# Side-chain substitutions in a minibinder against a DHHA1 domain-containing protein

This site asks a binder to cover hydrophobic side chains while also meeting the hydrogen-bonding needs of a strand's backbone and accommodating nearby acidic residues. The target is a DHHA1 domain-containing protein from a Marinimicrobia bacterium, and the binder is a 75-residue, three-helix design. All structures and binding effects described here are computed predictions, not laboratory measurements.

Target sequence: MGNILSNLTFECDNELAWFIIDKSTLDECDSTPEEVGGLTDFVRTIRGVEVALMILDSGHDTCRINYRSKGKYIINGIAKTLGGGGHPLAAGAVLEGSMETVLPKVLNETKQSLQEQKYQSK

Starting binder: SDSEIAKKMIRKLYKLIKEVLEEIDPKDIPAVAEDFKEMFEEIKKLDLKSLSKDDMSNYKSIYIQIKILKKARVN

Co-folded model of the target and the binder:
């Protein structure tokens, strides 16, 4: 089994910080997906970050997506496009698929939305 | 006791990580994550059996936070 990256990755001029939590990490901590939901709030606190995104492999070919925003960008529209929803600064979705399939889809939708919002704000 | 010491260390480290990351240049994150790991390792040596559910949750969260921070990739 490949160790899919748990690296924190910065994109969009460091305004987007995203990371992956795989099933093995949950098992190491004896944690449930619900118990790690606060990690996205934590990543949002990093200097320069405007949007934090967690992609969680919850098993059973299912990934959970969790967004937090500092306020510059709204993210509930992205979540709705992915089949979820929530508040403008805190939203999420659940997608069927492996991390390999889900990750590029979520990242592309996220980056596209942030680029569009940045253009429209000026 | 170990339990009381562990509780205080977990709460202090949890708060410290948040405060540091609010001010640090992201390129320095992997280096400070090593410092956080060293502090976390001292907590691991303690008897954690009597931690509250909230303190245990914070402990687990700190473990994962350090894991993702150590390999941060800044563009």
């Amino acid at each position: 089994m490949g160790n899919i990256l748990s690296n924190l990755t910065f994109e969009c001029d460091n305004e987007l910080a995203w990371f992956i939590i795989d099933k093995s990490t949950l098992d190491e901590c004896d944690s449930t997906p619900e118990e790690v939901g606060g990690l996205t709030d934590f990543v949002r606190t990093i200097r320069g970050v405007e949007v934090a995104l967690m992609i969680l492999d919850s098993g059973h070919d299912t990934c959970r997506i969790n967004y937090r925003s500092k306020g510059k960008y709204i993210i509930n529209g992205i979540a709705k496009t992915l089949g979820g929803g929530g508040h403008p600064l805190a939203a999420g979705a659940v997608l069927e698929g492996s991390m390999e399939t889900v990750l590029p889809k979520v990242l592309n939708e996220t980056k596209q939305s942030l680029q569009e919002q940045k253009y429209q704000s000026k | 006791s170990d339990s009381e010491i562990a509780k205080k260390m977990i709460r202090k480290l949890y708060k410290l990580i948040k405060e540091v990351l609010e001010e640090i240049d992201p390129k320095d994150i992997p280096a400070v994550a090593e410092d956080f790991k060293e502090m976390f390792e001292e907590i691991k040596k303690l008897d954690l059996k009597s931690l509250s559910k909230d303190d245990m949750s914070n402990y687990k969260s700190i473990y994962i936070q350090i894991k993702i921070l150590k390999k941060a990739r800044v563009n």

Initially, binder helix 1 lies against target F42, T45, I46 and R47, and helix 2 meets target F10. Helix 3 runs past target T25, E28, C29 and L39, and the C-terminal tail pairs with the backbone of target L8 and F10.

## E22R, I68K and L69Y

Applied to the starting design, E22R, I68K and L69Y are predicted to strongly disfavor binding. No reliable pose emerges. Binder I68 in helix 3 originally rests on target S6 and F19, and L69 on target F42. Placing a charge and a bulky polar ring against this largely nonpolar surface may be costly, although neither is tested alone.

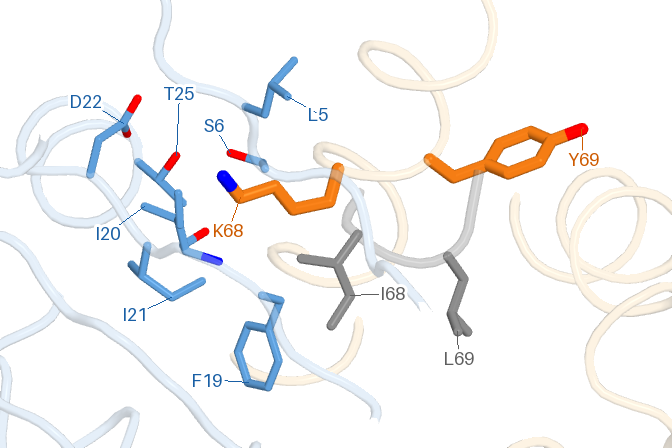
I68K and L69Y, laid onto the earlier pose near target S6, F19 and I21, with old side chains gray, new ones orange and target residues blue. Each close-up shows one of several predicted models, with close polar atoms joined by dashes; the discussion ignores those that don't recur across predictions.

## A72F, V74L and N75L

The substitution set A72F, V74L and N75L is predicted to underperform the starting design. In the tail, binder F72 packs against target L8 and F10, which alanine only grazes. L74 stays on target F10, and L75 reaches target T9 and E11. However, binder I29 loses target F10, suggesting that a bulkier tail displaces existing packing.

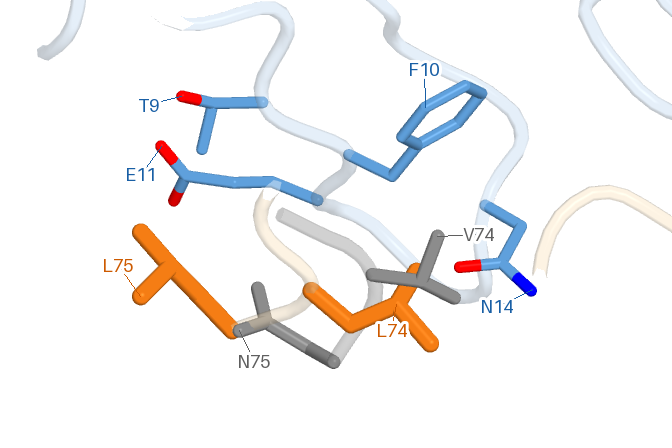
N75L and V74L with target T9, F10, E11 and N14.

## I29N, K60A and Q65L

The binder receives I29N, K60A and Q65L, and the predicted outcome for binding is a large decline. The complex cannot be placed confidently. Asparagine in helix 2 puts a polar group where isoleucine covers target F10 and I46. In helix 3, alanine cannot reproduce the K60 hydrogen bond to the target D30 backbone, and leucine replaces the glutamine on target F42. Any of these could contribute.

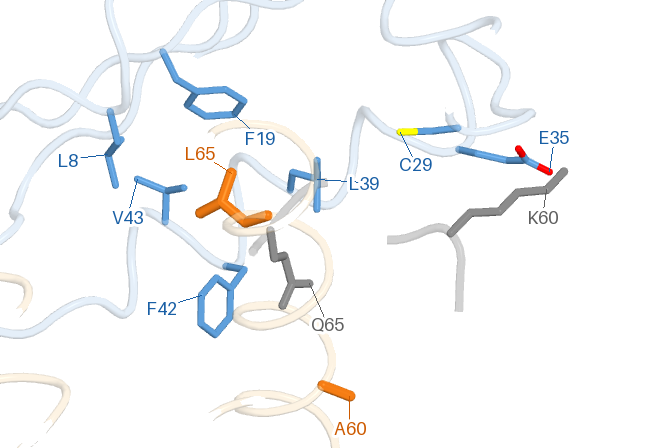
Q65L and K60A near target C29, E35, L39 and F42.

## E22L, E23R and A72Q

Applied to the starting design, E22L, E23R and A72Q are expected to disfavor binding. Both helix 1 positions keep their contacts with target T45 and R47. Binder Q72 packs on target L8 and F10, while I29 again loses target F10 and I64 loses target T25. Crowding at position 72 is a plausible link to the A72F variant.

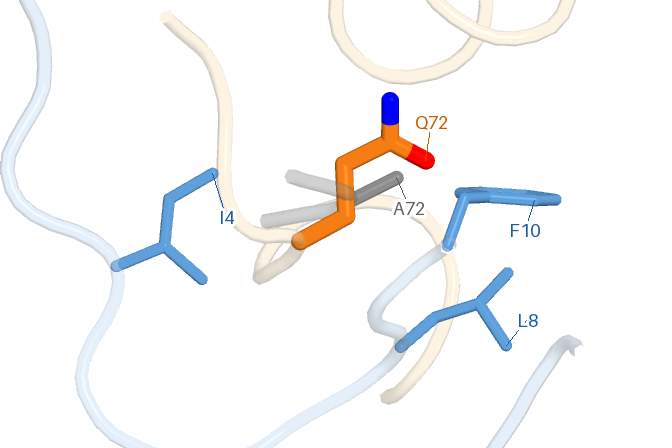
A72Q with target I4, L8 and F10.

## I64K, K71I and A72R

The set I64K, K71I and A72R falls far below the starting design in predicted binding. The binder adopts another pose, in which none of the three residues holds a stable contact. Binder I64 originally sits among target T25, C29 and L39, a mostly nonpolar setting that probably suits lysine poorly.

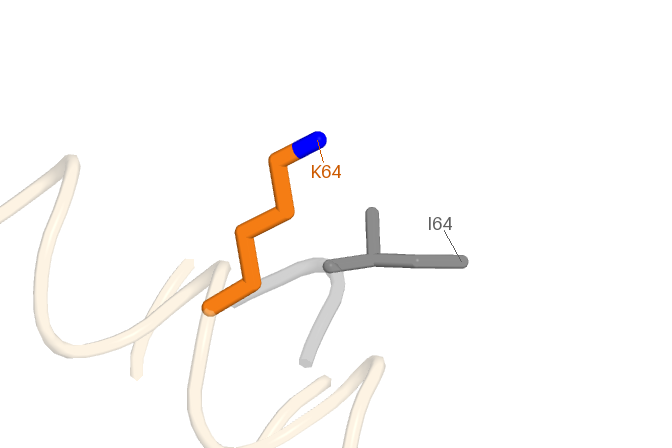
I64K, with the earlier binder laid onto the variant's pose and no target residue near enough to be drawn.

## E19D, Y63H and K71T

With E19D, Y63H and K71T, the predicted outcome is an improvement. Binder K71, at the end of helix 3, only packs on target N7, whereas T71 also hydrogen-bonds to the backbone of target S6 and L8. Its short hydroxyl-bearing side chain may secure the junction with the tail. H63 retains target C29 but gives up the tyrosine's bond to target E28, and position 19 has no persistent contact. All three are carried forward in the best design so far.

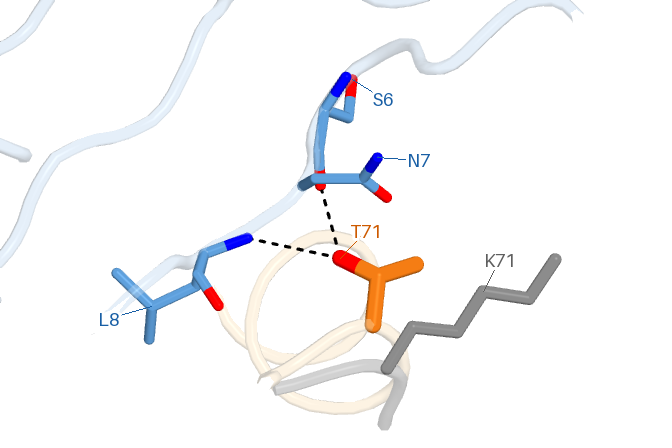
K71T with target S6, N7 and L8.

## I64T, Q65N and A72S

Applied to the best design so far, I64T, Q65N and A72S are predicted to strongly disfavor binding. Binder T64 still meets target C29 and L39, N65 meets target L39 and F42, and S72 meets target L8. Elsewhere, binder L21 and L69 lose target F42, although Y14 and K18 gain it. More polar coverage of these hydrophobic residues may explain the decline.

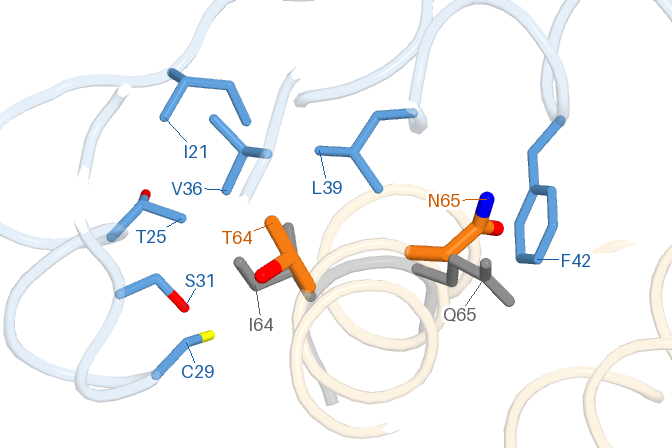
I64T and Q65N near target C29, V36, L39 and F42.

## I24D, P26M and T71H

The set I24D, P26M and T71H is predicted to underperform the best design so far. Binder M26 in helix 2 extends from target F10 to N14 and I46, while loop residue D24 remains marginal to target R47. H71 loses both of threonine's hydrogen bonds to the target backbone, which may outweigh the extra packing.

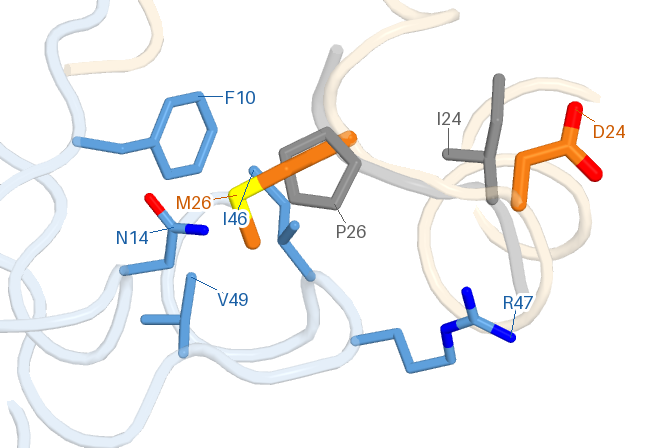
P26M and I24D with target F10, N14, I46 and R47.

## E22R, E23V and V74N

The binder receives E22R, E23V and V74N, with essentially no change in predicted binding. V23 preserves the hydrogen bond to target R47, as expected for a bond made through the binder backbone. R22 and N74 loosen their hold on target T45 and F10, respectively, so those contacts appear dispensable here. The variant is not retained.

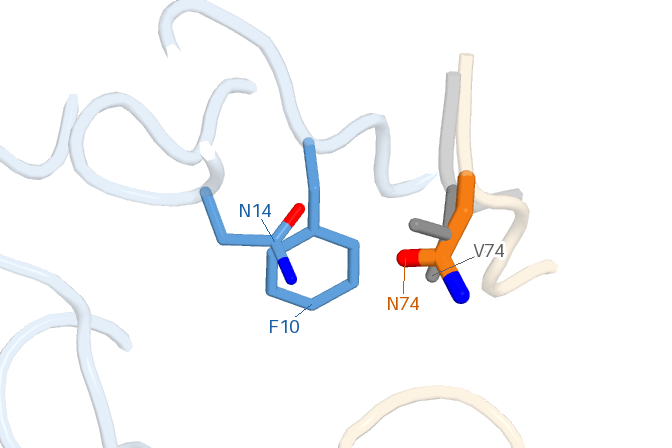
V74N with target F10 and N14.

## E22K, K67E and A72E

Applied to the best design so far, E22K, K67E and A72E disfavor binding in the prediction. K67E in helix 3 turns a salt bridge with target E28 into a close, presumably repulsive, pair of negative charges. Binder E72 leaves target L8, and T71 and R73 lose hydrogen bonds to the target backbone. K22 only brushes target T45 and R47.

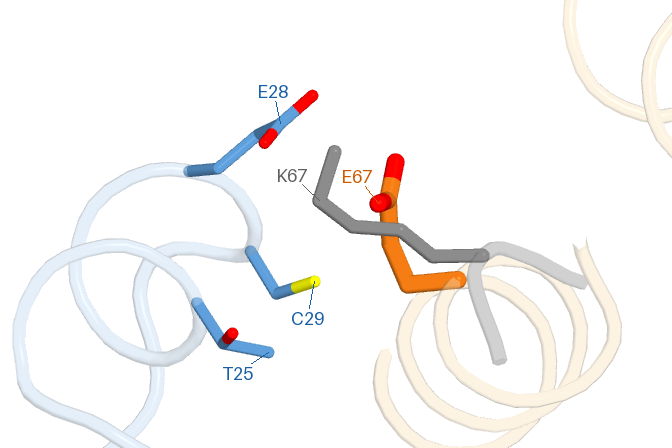
K67E with target T25, E28 and C29.

## L21V, E22K and Q65K

The set L21V, E22K and Q65K is predicted to outperform the best design so far by a wide margin. In helix 1, V21 keeps target F42, I46 and the backbone bond with R47, and K22 keeps target T45. K65 remains on target F42, and binder I64 regains target T25. Such similar contacts do not explain the size of the gain, though added positive charge may suit this acidic target. All three are carried forward.

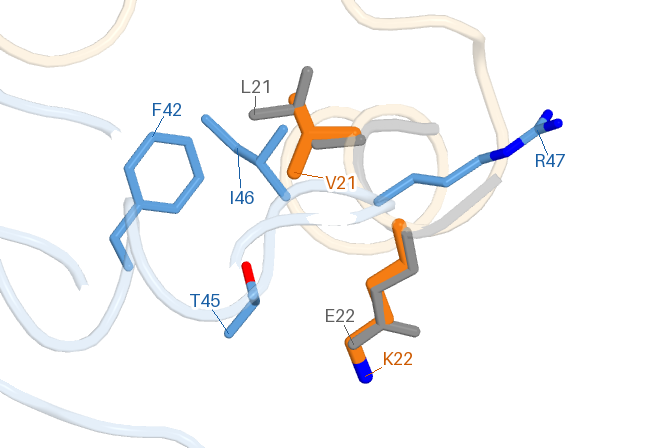
L21V and E22K with target F42, T45, I46 and R47.

## I24V, D25A and K27S

With I24V, D25A and K27S, predicted binding is about unchanged. Binder loop positions 24 and 25 only skim target R47 before and after, and position 27 in helix 2 makes no lasting contact. These peripheral positions appear to tolerate the smaller side chains, but the set is not retained.

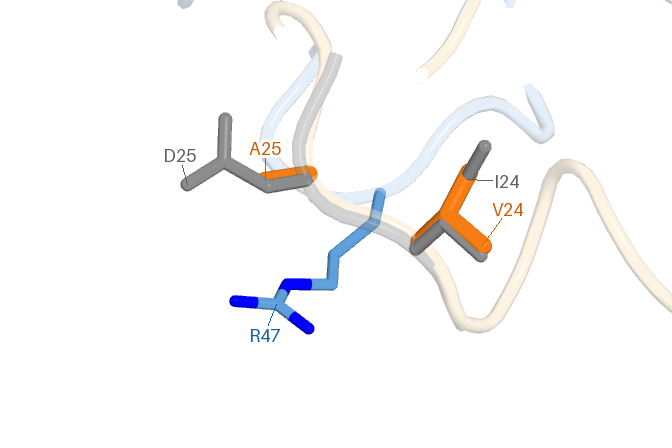
I24V and D25A beside target R47.

## I24V, P26A and L69A

Applied to the best design so far, I24V, P26A and L69A are predicted to be roughly binding-neutral. Binder A26 touches target F10 and N14. A69 gives up target F42, and I29 loses target F10 and I46, but K65 and I68 gain target L39, possibly in compensation. Leucine at position 69 thus appears nonessential. The best design so far stands.

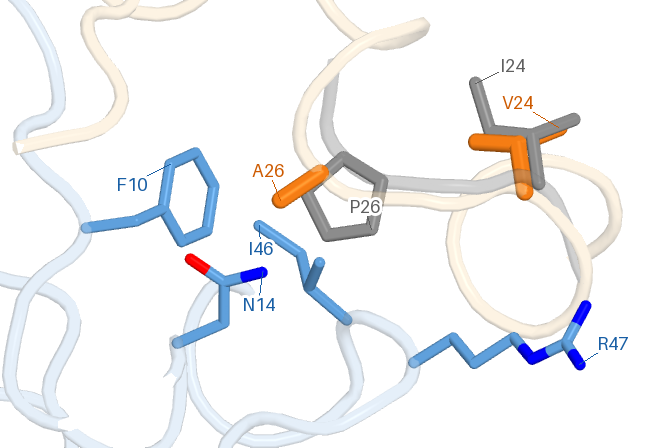
P26A and I24V with target F10, N14, I46 and R47.

## D25R, K60P and V74T

The set D25R, K60P and V74T is expected to bind far less well than the best design so far. No dependable pose is found. Binder K60 has by now formed salt bridges with target D30 and E35, which proline cannot make, and proline may also distort helix 3. R25 could additionally repel target R47.

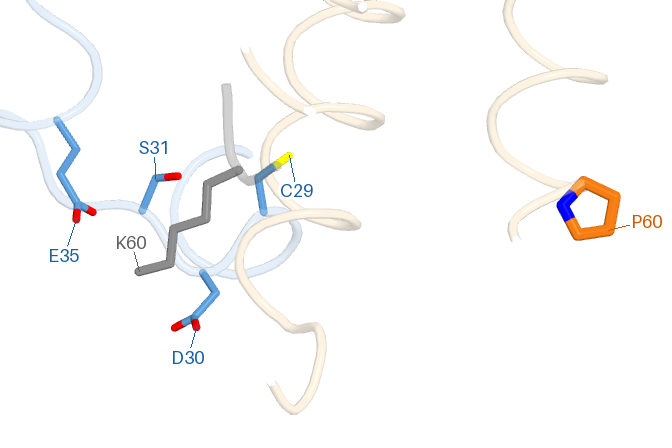
K60P, laid onto the earlier pose, with target C29, D30, S31 and E35.

## I29L, F36W and N75Q

The binder receives I29L, F36W and N75Q, and the predicted outcome is an improvement. L29 preserves packing on target F10 and I46, while W36 in helix 2 has no steady target contact. Where N75 only grazes the target strand, the longer Q75 packs on target T9 and E11 and pairs with the F10 backbone. This may help, although L75 makes the same contacts in a variant that fares worse. All three are carried forward.

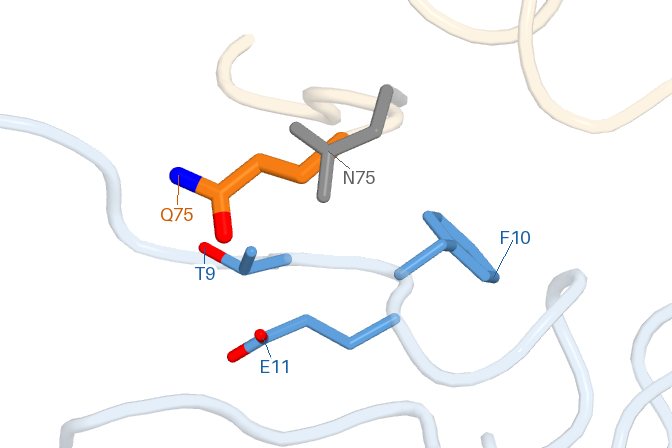
N75Q with target T9, F10 and E11.

## D25G, L69K and V74R

Applied to the best design so far, D25G, L69K and V74R are predicted to strongly disfavor binding. The pose becomes unresolved. Charged side chains replace the binder residues covering target F42 and F10, and glycine may loosen the loop. Since L69A and V74N appear in tolerated sets, added charge or bulk is a likelier cause than lost packing alone.

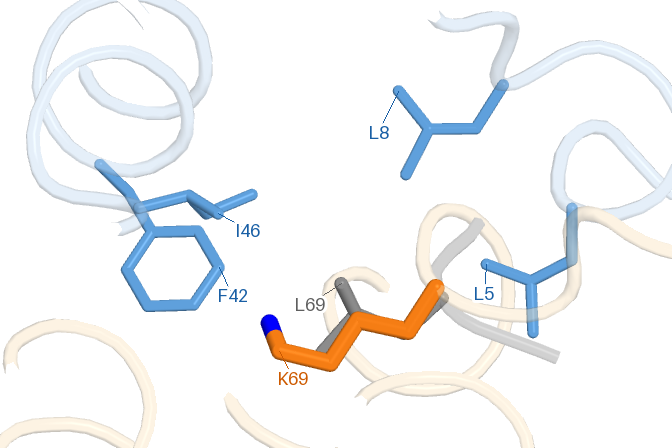
L69K near target L5, L8, F42 and I46.

## The resulting design

The best design overall combines E19D, L21V, E22K, I29L, F36W, Y63H, Q65K, K71T and N75Q. Its interface is modelled confidently, and its predicted binding is far better than that of the starting design.

Final binder: SDSEIAKKMIRKLYKLIKDVVKEIDPKDLPAVAEDWKEMFEEIKKLDLKSLSKDDMSNYKSIHIKIKILKTARVQ

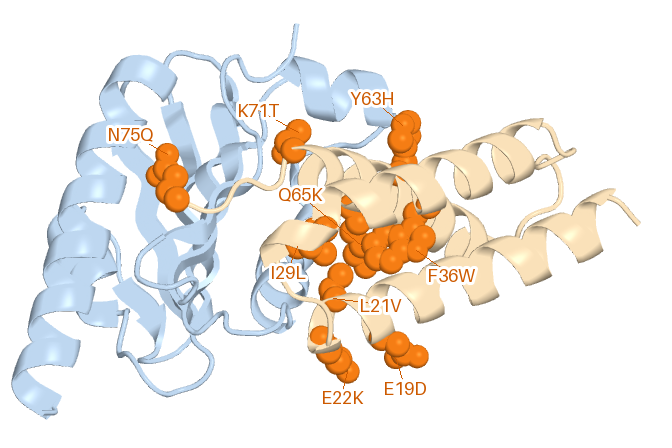
The whole final complex, with the target pale blue, the binder pale orange and side chains differing from the start as orange spheres.

## What the predictions favor at this site

Because substitutions are tested in sets, preferences at single positions remain inferences. The predictions favor aliphatic residues at binder positions 21 and 29, against target F42, I46 and F10, and isoleucine at 64 and 68, around target C29, L39 and F19. Lysines at binder 60 and 67 complement target D30, E35 and E28, while lysines at 22 and 65 accompany the largest predicted gain.

Along the target strand, they favor binder T71 for hydrogen bonding, alanine at 72, and backbone pairing through R73 and Q75. Binder positions 23, 24 and 27 appear more permissive.

Changes to avoid are polar or charged residues at binder 29, 64 and 68, loss of K60, an acid at 67, replacement of A72, and tyrosine or lysine at 69. Additional contacts alone do not ensure better predicted binding.